# Side-chain substitutions in a minibinder against a fungal terpene synthase domain

The target is a terpene synthase metal-binding domain-containing protein from Penicillium vulpinum. The site is mostly helical and largely hydrophobic, with some polar and charged residues.

Target sequence: MTIPFLKNILTIDKKRALPILREWRHWLLNVDSNTVDYFNTIEEYILYRAMNIGIRPCGPTMRFVMELDVTEEEVELANPILWYVCATIALTNDYWSWHKEALHAGPEHQMKIMSGVVILMKEKKVEAPEALEMLKQLACEYEQKVVDMCAGIFSKYPCASKDFHAYIQGQLWLVAGNNY

Starting minibinder, 66 residues: SELEEFTEELMDEVYETYELDEEMAFKVGFFRMMLSIAAKRGNEKMFKFILPSFKEFLKEYEKKNS

The two are predicted to dock like this:
């Protein structure tokens, strides 16, 4: 259960831990249960997944683990990058988990799986193998977007704080670890 | 680094041992993120704090699915 973990991080670094707890609490109180049928496009699906799972606690957690002090303005500058990081993770997970999920659901329920594969099959009118390839390509494009946006931040803000630059580098570390 | 290699080996074992649904896969991914970043940062104290919490989380998952 996550409650013991949340209590434990307060003992280590209360200042950086409190934002994590607030975001987990917000997520728990506001999580919606949607079916795959709510989404008409892959972009709608990604927006939902990235906003509901990756963005809210992910930023504060990264700052806690790396022991960073960044301003609210710096956090806002990084948020678009973090969105692409979380989107890349979600797409990569859907790509690698598809065959297991499809086998578990069986032929009768495959089109009800909450997965980018299903969305692409419906939106692009393709079968699962082609949808998987599209999903892989999209994940690669989003990862490249993270790389490009990080480079842009480093170029535009070369004199920003060491902690802000480390926070941006953390985006690169996180997305690189999920390429496969 | 030794912590990075340890983390990757641990995650390989976890993914081989458990059949994770989507929600659990994201939660495991959160722990992987924290351990990997602590290892890359060289924050051994943070790593050693997070690791037992991950193991406790996995034990609770096993109890629910036994």
């Amino acid at each position: 259960m996550t409650i013991p973990f949340l209590k434990n991080i307060l003992t280590i670094d209360k200042k950086r831990a409190l934002p994590i707890l607030r975001e987990w609490r917000h997520w728990l109180l506001n999580v919606d249960s949607n079916t795959v049928d709510y989404f008409n496009t892959i972009e709608e699906y990604i927006l939902y997944r990235a906003m509901n799972i990756g963005i809210r606690p992910c930023g504060p957690t990264m700052r806690f683990v790396m022991e960073l002090d960044v301003t609210e303005e710096e956090v806002e500058l990084a948020n678009p990058i973090l969105w692409y990081v979380c989107a890349t993770i979600a797409l990569t997970n859907d790509y690698w988990s598809w065959h297991k999920e499809a086998l578990h659901a069986g032929p009768e329920h495959q089109m009800k799986i909450m997965s980018g594969v299903v969305i692409l099959m419906k939106e692009k009118k393709v079968e699962a193998p082609e949808a998987l390839e599209m999903l892989k390509q999209l994940a690669c494009e989003y990862e490249q977007k993270v790389v490009d946006m990080c480079a842009g931040i480093f170029s535009k803000y070369p004199c920003a704080s060491k902690d802000f630059h480390a926070y941006i580098q953390g985006q690169l570390w996180l997305v690189a670890g999920n390429n496969y | 680094s030794e912590l990075e290699e340890f983390t990757e080996e641990l995650m390989d074992e976890v993914y081989e041992t458990y059949e994770l649904d989507e929600e659990m896969a994201f939660k495991v991914g959160f722990f992987r993120m924290m351990l990997s970043i602590a290892a890359k940062r060289g924050n051994e104290k943070m790593f050693k704090f997070i690791l037992p919490s991950f193991k406790e989380f996995l034990k609770e998952y096993e109890k629910k699915n036994s």

The binder meets the site with its second and third helices and the loop between them. Every structure and binding effect described here is computed, not measured. Each mutant is made from, and compared with, the working design, meaning the best so far. Substitutions are always in the binder.

## 1. Ala25→His and Ile37→Asn

This mutant is a poorer predicted binder and is dropped. It has no reliably modelled pose. Ala25 makes no steady contact, whereas Ile37 rests against target Met62, Val65 and Met66. A polar amide may suit that greasy patch badly, but His25 could also contribute.

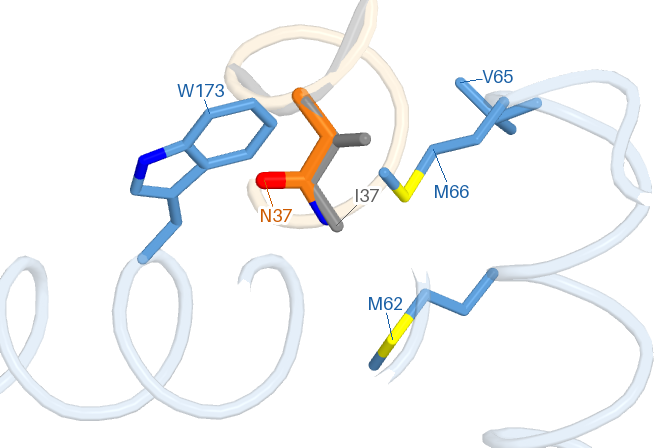
Ile37→Asn, overlaid on the earlier design's pose near target Met62, Val65 and Met66, with the old side chain gray, the new orange and target residues blue. Throughout, dashed lines are the polar contacts of just the one model drawn; the discussion ignores those that don't recur across predictions.

## 2. Phe30→Tyr

The substitution is expected to enhance affinity greatly, and it enters the working design. Phe30, in helix 2, lies against target Trp24, Pro57 and Thr61. Tyrosine trades Pro57 for Met1 and adds a hydrogen bond to Thr61. The gain plausibly comes from keeping an aromatic ring while giving the threonine a polar partner.

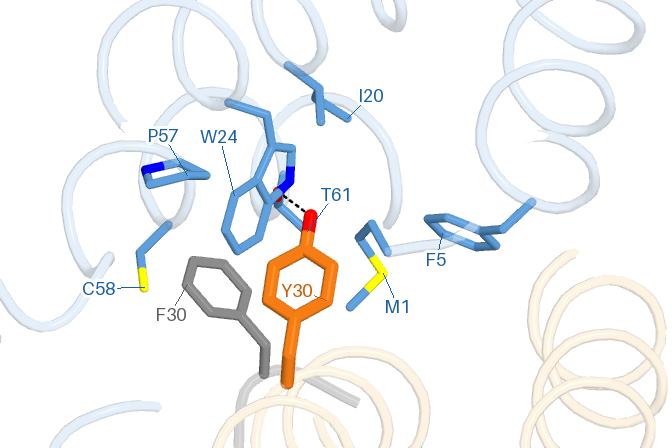
Phe30→Tyr among target Met1, Trp24, Pro57 and Thr61.

## 3. Gly29→Gln and Ile37→Leu

The pair is predicted to bind better, and both are carried forward. Where glycine has no steady contact, Gln29 hydrogen-bonds to target Asn93 and Asn178. Leu37 keeps target Met66 and Trp173 and exchanges Val65 for Met62 and Leu174. Either the new polar bonds or the rearranged packing could be responsible.

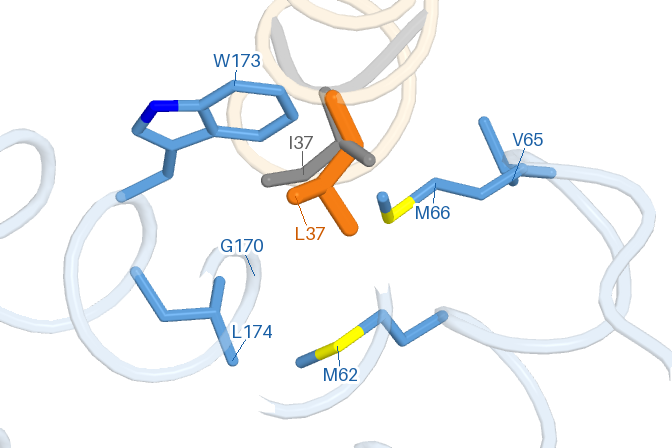
Ile37→Leu beside target Met62, Met66, Trp173 and Leu174.

## 4. Phe26→Met

Predicted binding is about unchanged, so Phe26 stays. Methionine preserves the ring's contacts with target Trp24, Ile53 and Gly54 and adds Trp27. A flexible hydrophobic chain apparently serves as well as a ring here.

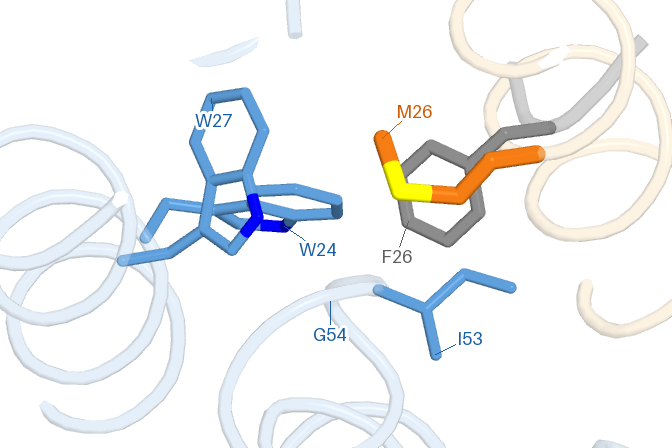
Phe26→Met with target Trp24, Trp27, Ile53 and Gly54.

## 5. Met34→Ile and Met46→Ile

This mutant is far inferior by the score and is discarded. Position 34 still touches target Phe5, Thr61 and Val65, and position 46, in helix 3, still touches Phe64 and Val65. Elsewhere, binder Phe49 loses target Ile9 and binder Ile50 loses Val65. Branched isoleucine may fit less snugly than pliable methionine, though the contacts do not single out either position.

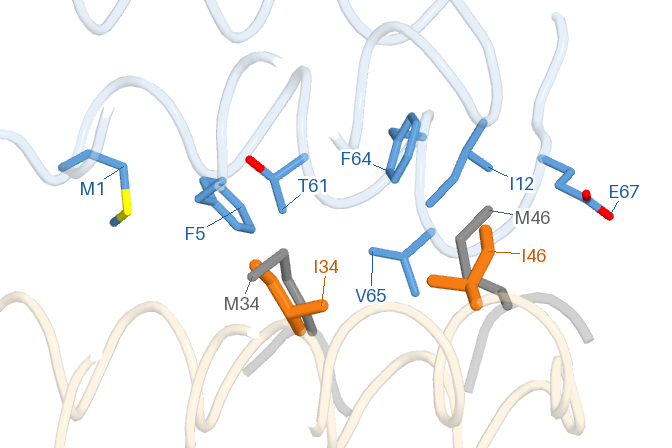
Met34→Ile and Met46→Ile against target Phe5, Thr61, Phe64 and Val65.

## 6. Lys27→Met and Phe49→Leu

Expected affinity hardly moves, and neither is kept. Lys27 only grazes target Met1, while Met27 reaches Trp24. Phe49 covers target Asn8, Ile9 and Ile12; the smaller leucine packs against Ile12 and hydrogen-bonds to Asn8 through its backbone. The effects may each be small, or may cancel.

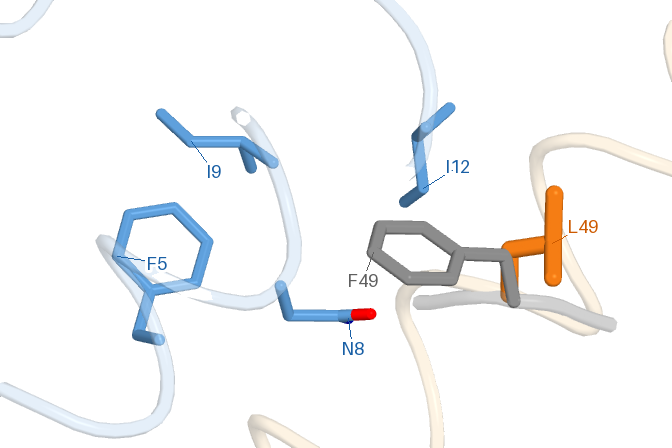
Phe49→Leu near target Asn8, Ile9 and Ile12.

## 7. Glu22→Ser and Phe49→Gly

By the score this mutant is level with the working design, which stands. Ser22 replaces a salt bridge to target Arg49 with hydrogen bonds to Arg49 and Asn93. Gly49 gives up the ring's packing and makes just a backbone hydrogen bond to target Asn8. The ring therefore seems dispensable, unless serine compensates.

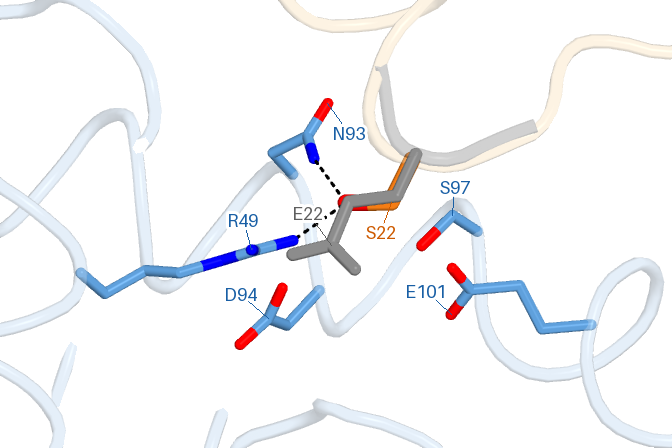
Glu22→Ser near target Arg49 and Asn93, with the old binder overlaid on the new pose.

## 8. Arg41→Phe

The result is a poorer predicted binder, so arginine remains. At the end of helix 2, Arg41 lies along target Met66, hydrogen-bonds to its backbone and forms a salt bridge with Asp163. Phenylalanine touches Met66 and Trp173 but can make neither polar interaction, which probably explains the loss.

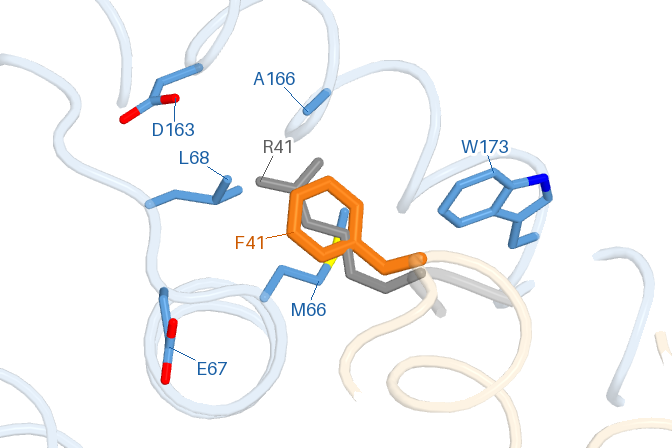
Arg41→Phe among target Met66, Asp163 and Trp173.

## 9. Leu37→Met and Arg41→His

Together these are expected to reduce affinity sharply, and both are rejected. Met37 holds target Trp173 and Leu174 but loses Met62 and Met66. His41 keeps the bond to the target Met66 backbone, yet this shorter, mostly neutral side chain lacks the Asp163 salt bridge. Both losses may matter.

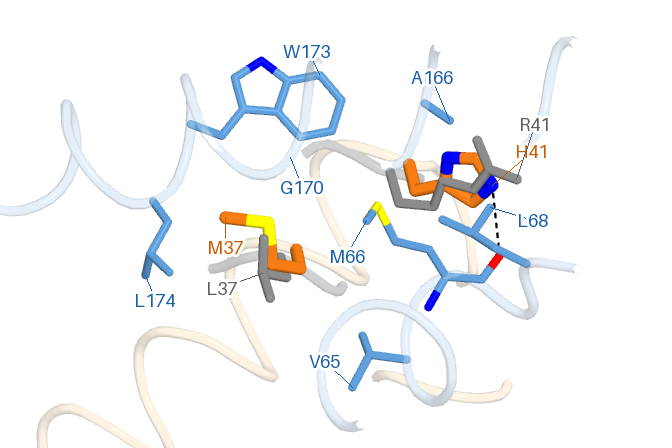
Leu37→Met and Arg41→His around target Met66, Trp173 and Leu174.

## 10. Tyr30→Leu and Phe57→Ile

This mutant is predicted to bind worse and is set aside. In the working design, Tyr30 hydrogen-bonds to target Trp24 and Thr61 and packs against both, as well as Met1. Leucine retains only the Trp24 packing. In helix 3, Ile57 merely brushes target Thr2, on which Phe57 rests. The tyrosine's loss is a likely contributor, but is not isolated.

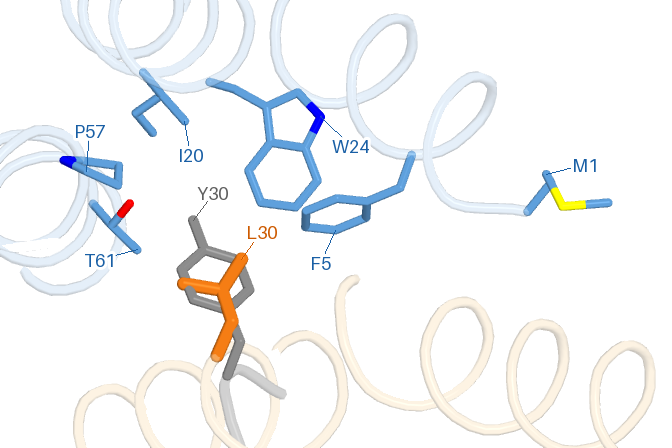
Tyr30→Leu with target Met1, Trp24 and Thr61.

## 11. Phe57→Lys

Lysine makes a much poorer predicted binder, so Phe57 stays. Both residues touch target Thr2, and although binder Gln29 loses its bond to target Asn93, the contacts do not readily explain so large a drop. The ring may help support the binder's own fold.

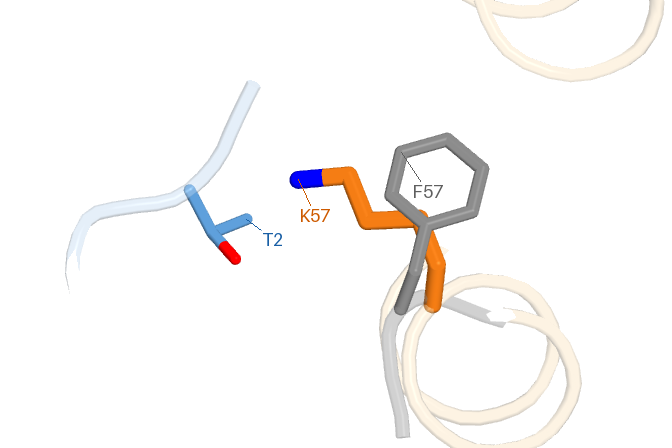
Phe57→Lys next to target Thr2.

## 12. Arg41→Leu and Glu60→Ala

The mutant is markedly inferior by the score and is not retained. Like phenylalanine, Leu41 contacts target Met66 and Trp173 without arginine's hydrogen bond or salt bridge. Ala60 loses glutamate's glancing contact with target Thr2 and Pro4. This again suggests that position 41 needs its charge, although Ala60 may share the blame.

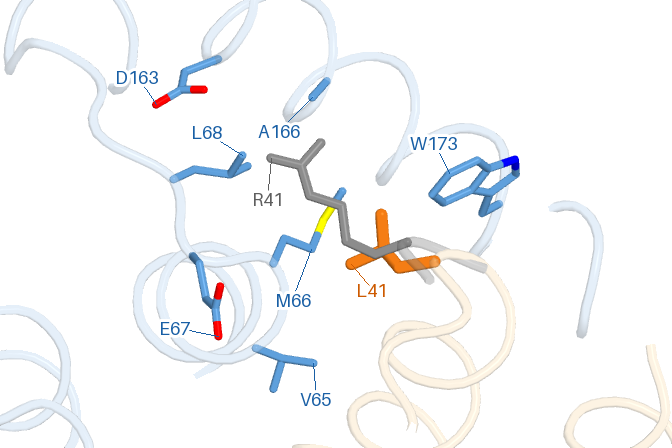
Arg41→Leu near target Met66, Asp163 and Trp173.

## 13. Phe26→Met and Met34→Gln

Predicted binding is far worse, and the working design is unchanged. No dependable pose emerges. Because Met26 alone is neutral in mutant 4, suspicion falls on Gln34, which would put a polar amide where methionine meets target Phe5, Thr61 and Val65.

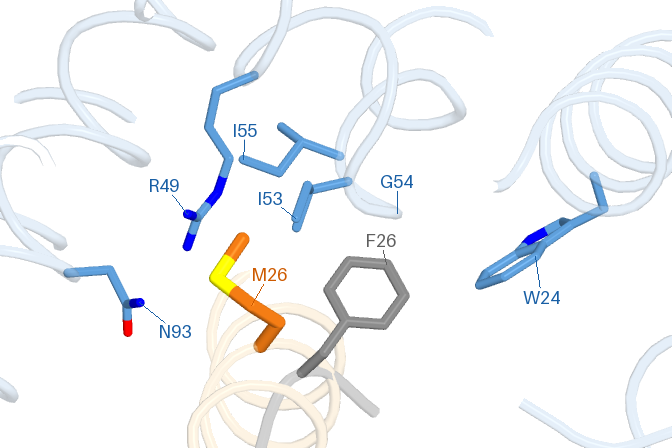
Phe26→Met near target Trp24, Ile53 and Gly54.

## 14. Lys40→Glu

This charge reversal is expected to reduce affinity greatly and is not adopted. Both side chains lie against target Trp173, so that contact alone does not explain the result. A positive charge may suit the electron-rich indole ring, or the wider electrostatic surroundings, better than a carboxylate does.

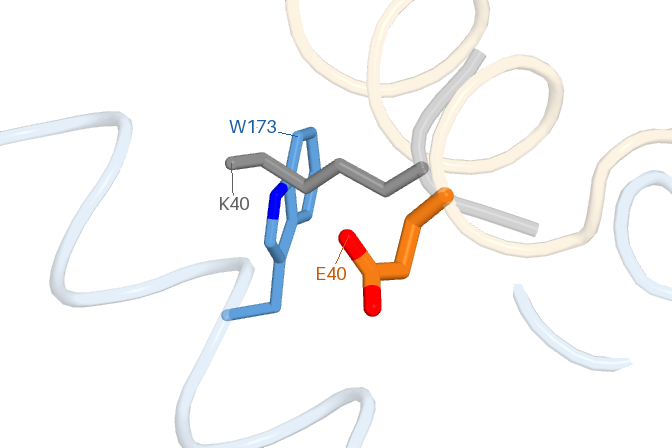
Lys40→Glu beside target Trp173.

## 15. Lys27→Leu and Phe31→Tyr

This mutant is a better predicted binder and becomes the working design. Where lysine scarcely reaches target Met1, Leu27 nestles against Met1, Ile3 and Trp24. Tyr31 keeps target Phe5, swaps Met1 for Ile3 and adds a hydrogen bond to the Phe5 backbone. Binder Phe49 and Ile50 also gain contact with Phe5. The pair seems to grip the target's N-terminal segment more fully, though the credit cannot be divided.

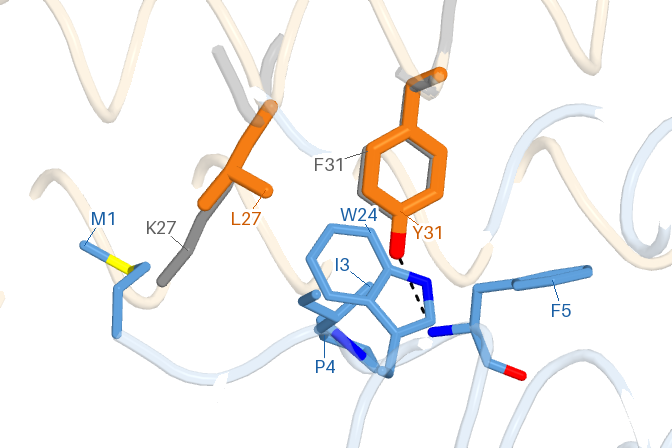
Phe31→Tyr and Lys27→Leu with target Met1, Ile3, Phe5 and Trp24.

## 16. Glu22→Pro and Glu23→Leu

The pair is predicted to bind about equally well and is not carried forward. Pro22 loses the salt bridge to target Arg49, but also removes a negative charge near target Glu101. Leu23 packs against target Met1 and Trp27, whereas glutamate only skims Met1. These gains and losses may balance.

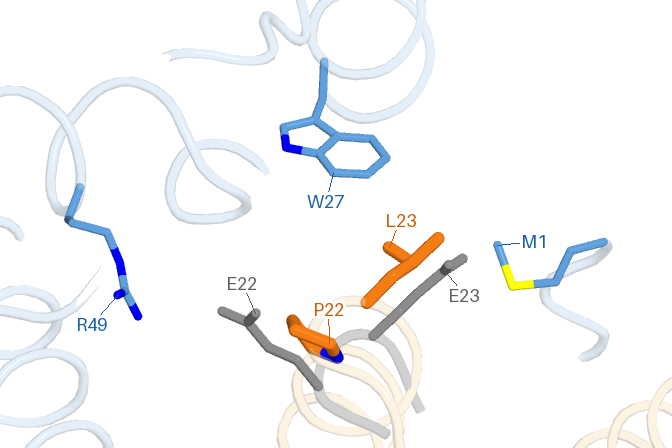
Glu23→Leu and Glu22→Pro near target Met1, Trp27 and Arg49.

## What the predictions favor

The best design overall is mutant 15, which is predicted to bind far better than the start. Its modelled interface is confident, and it carries Lys27→Leu, Gly29→Gln, Phe30→Tyr, Phe31→Tyr and Ile37→Leu.

Final sequence: SELEEFTEELMDEVYETYELDEEMAFLVQYYRMMLSLAAKRGNEKMFKFILPSFKEFLKEYEKKNS

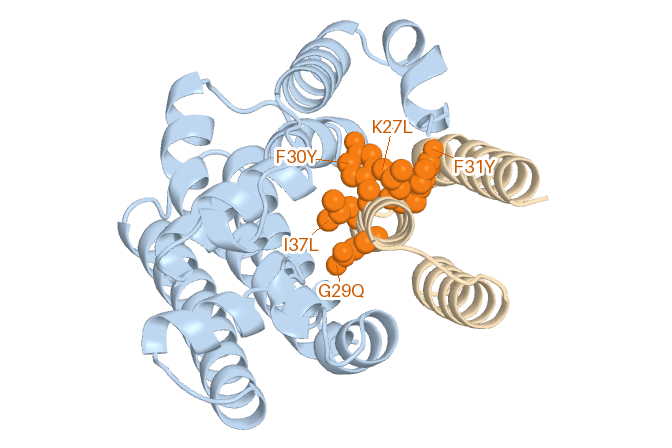
The final complex, with the target pale blue, the binder pale orange and side chains that differ from the start as orange spheres.

The predictions favor a hydrophobic face on helix 2, supported by well-placed hydrogen bonds. The clearest single gain is binder Tyr30, bonding to target Thr61. Binder Met34 and Leu37 cover the patch around target Val65 and Met66. Binder Leu27 and Tyr31 hold the target's N-terminus, and Gln29 reaches target Asn93 and Asn178, although these three appear only in paired substitutions.

Keep binder Lys40 against target Trp173, Arg41 paired with target Asp163, and phenylalanine at binder position 57. Binder positions 22, 26 and 49 appear more tolerant. The predictions disfavor polar amides at binder positions 34 and 37, isoleucine at 34 and 46 together, a negative charge at 40, and trading arginine's polar bonds at 41 for hydrophobic contact.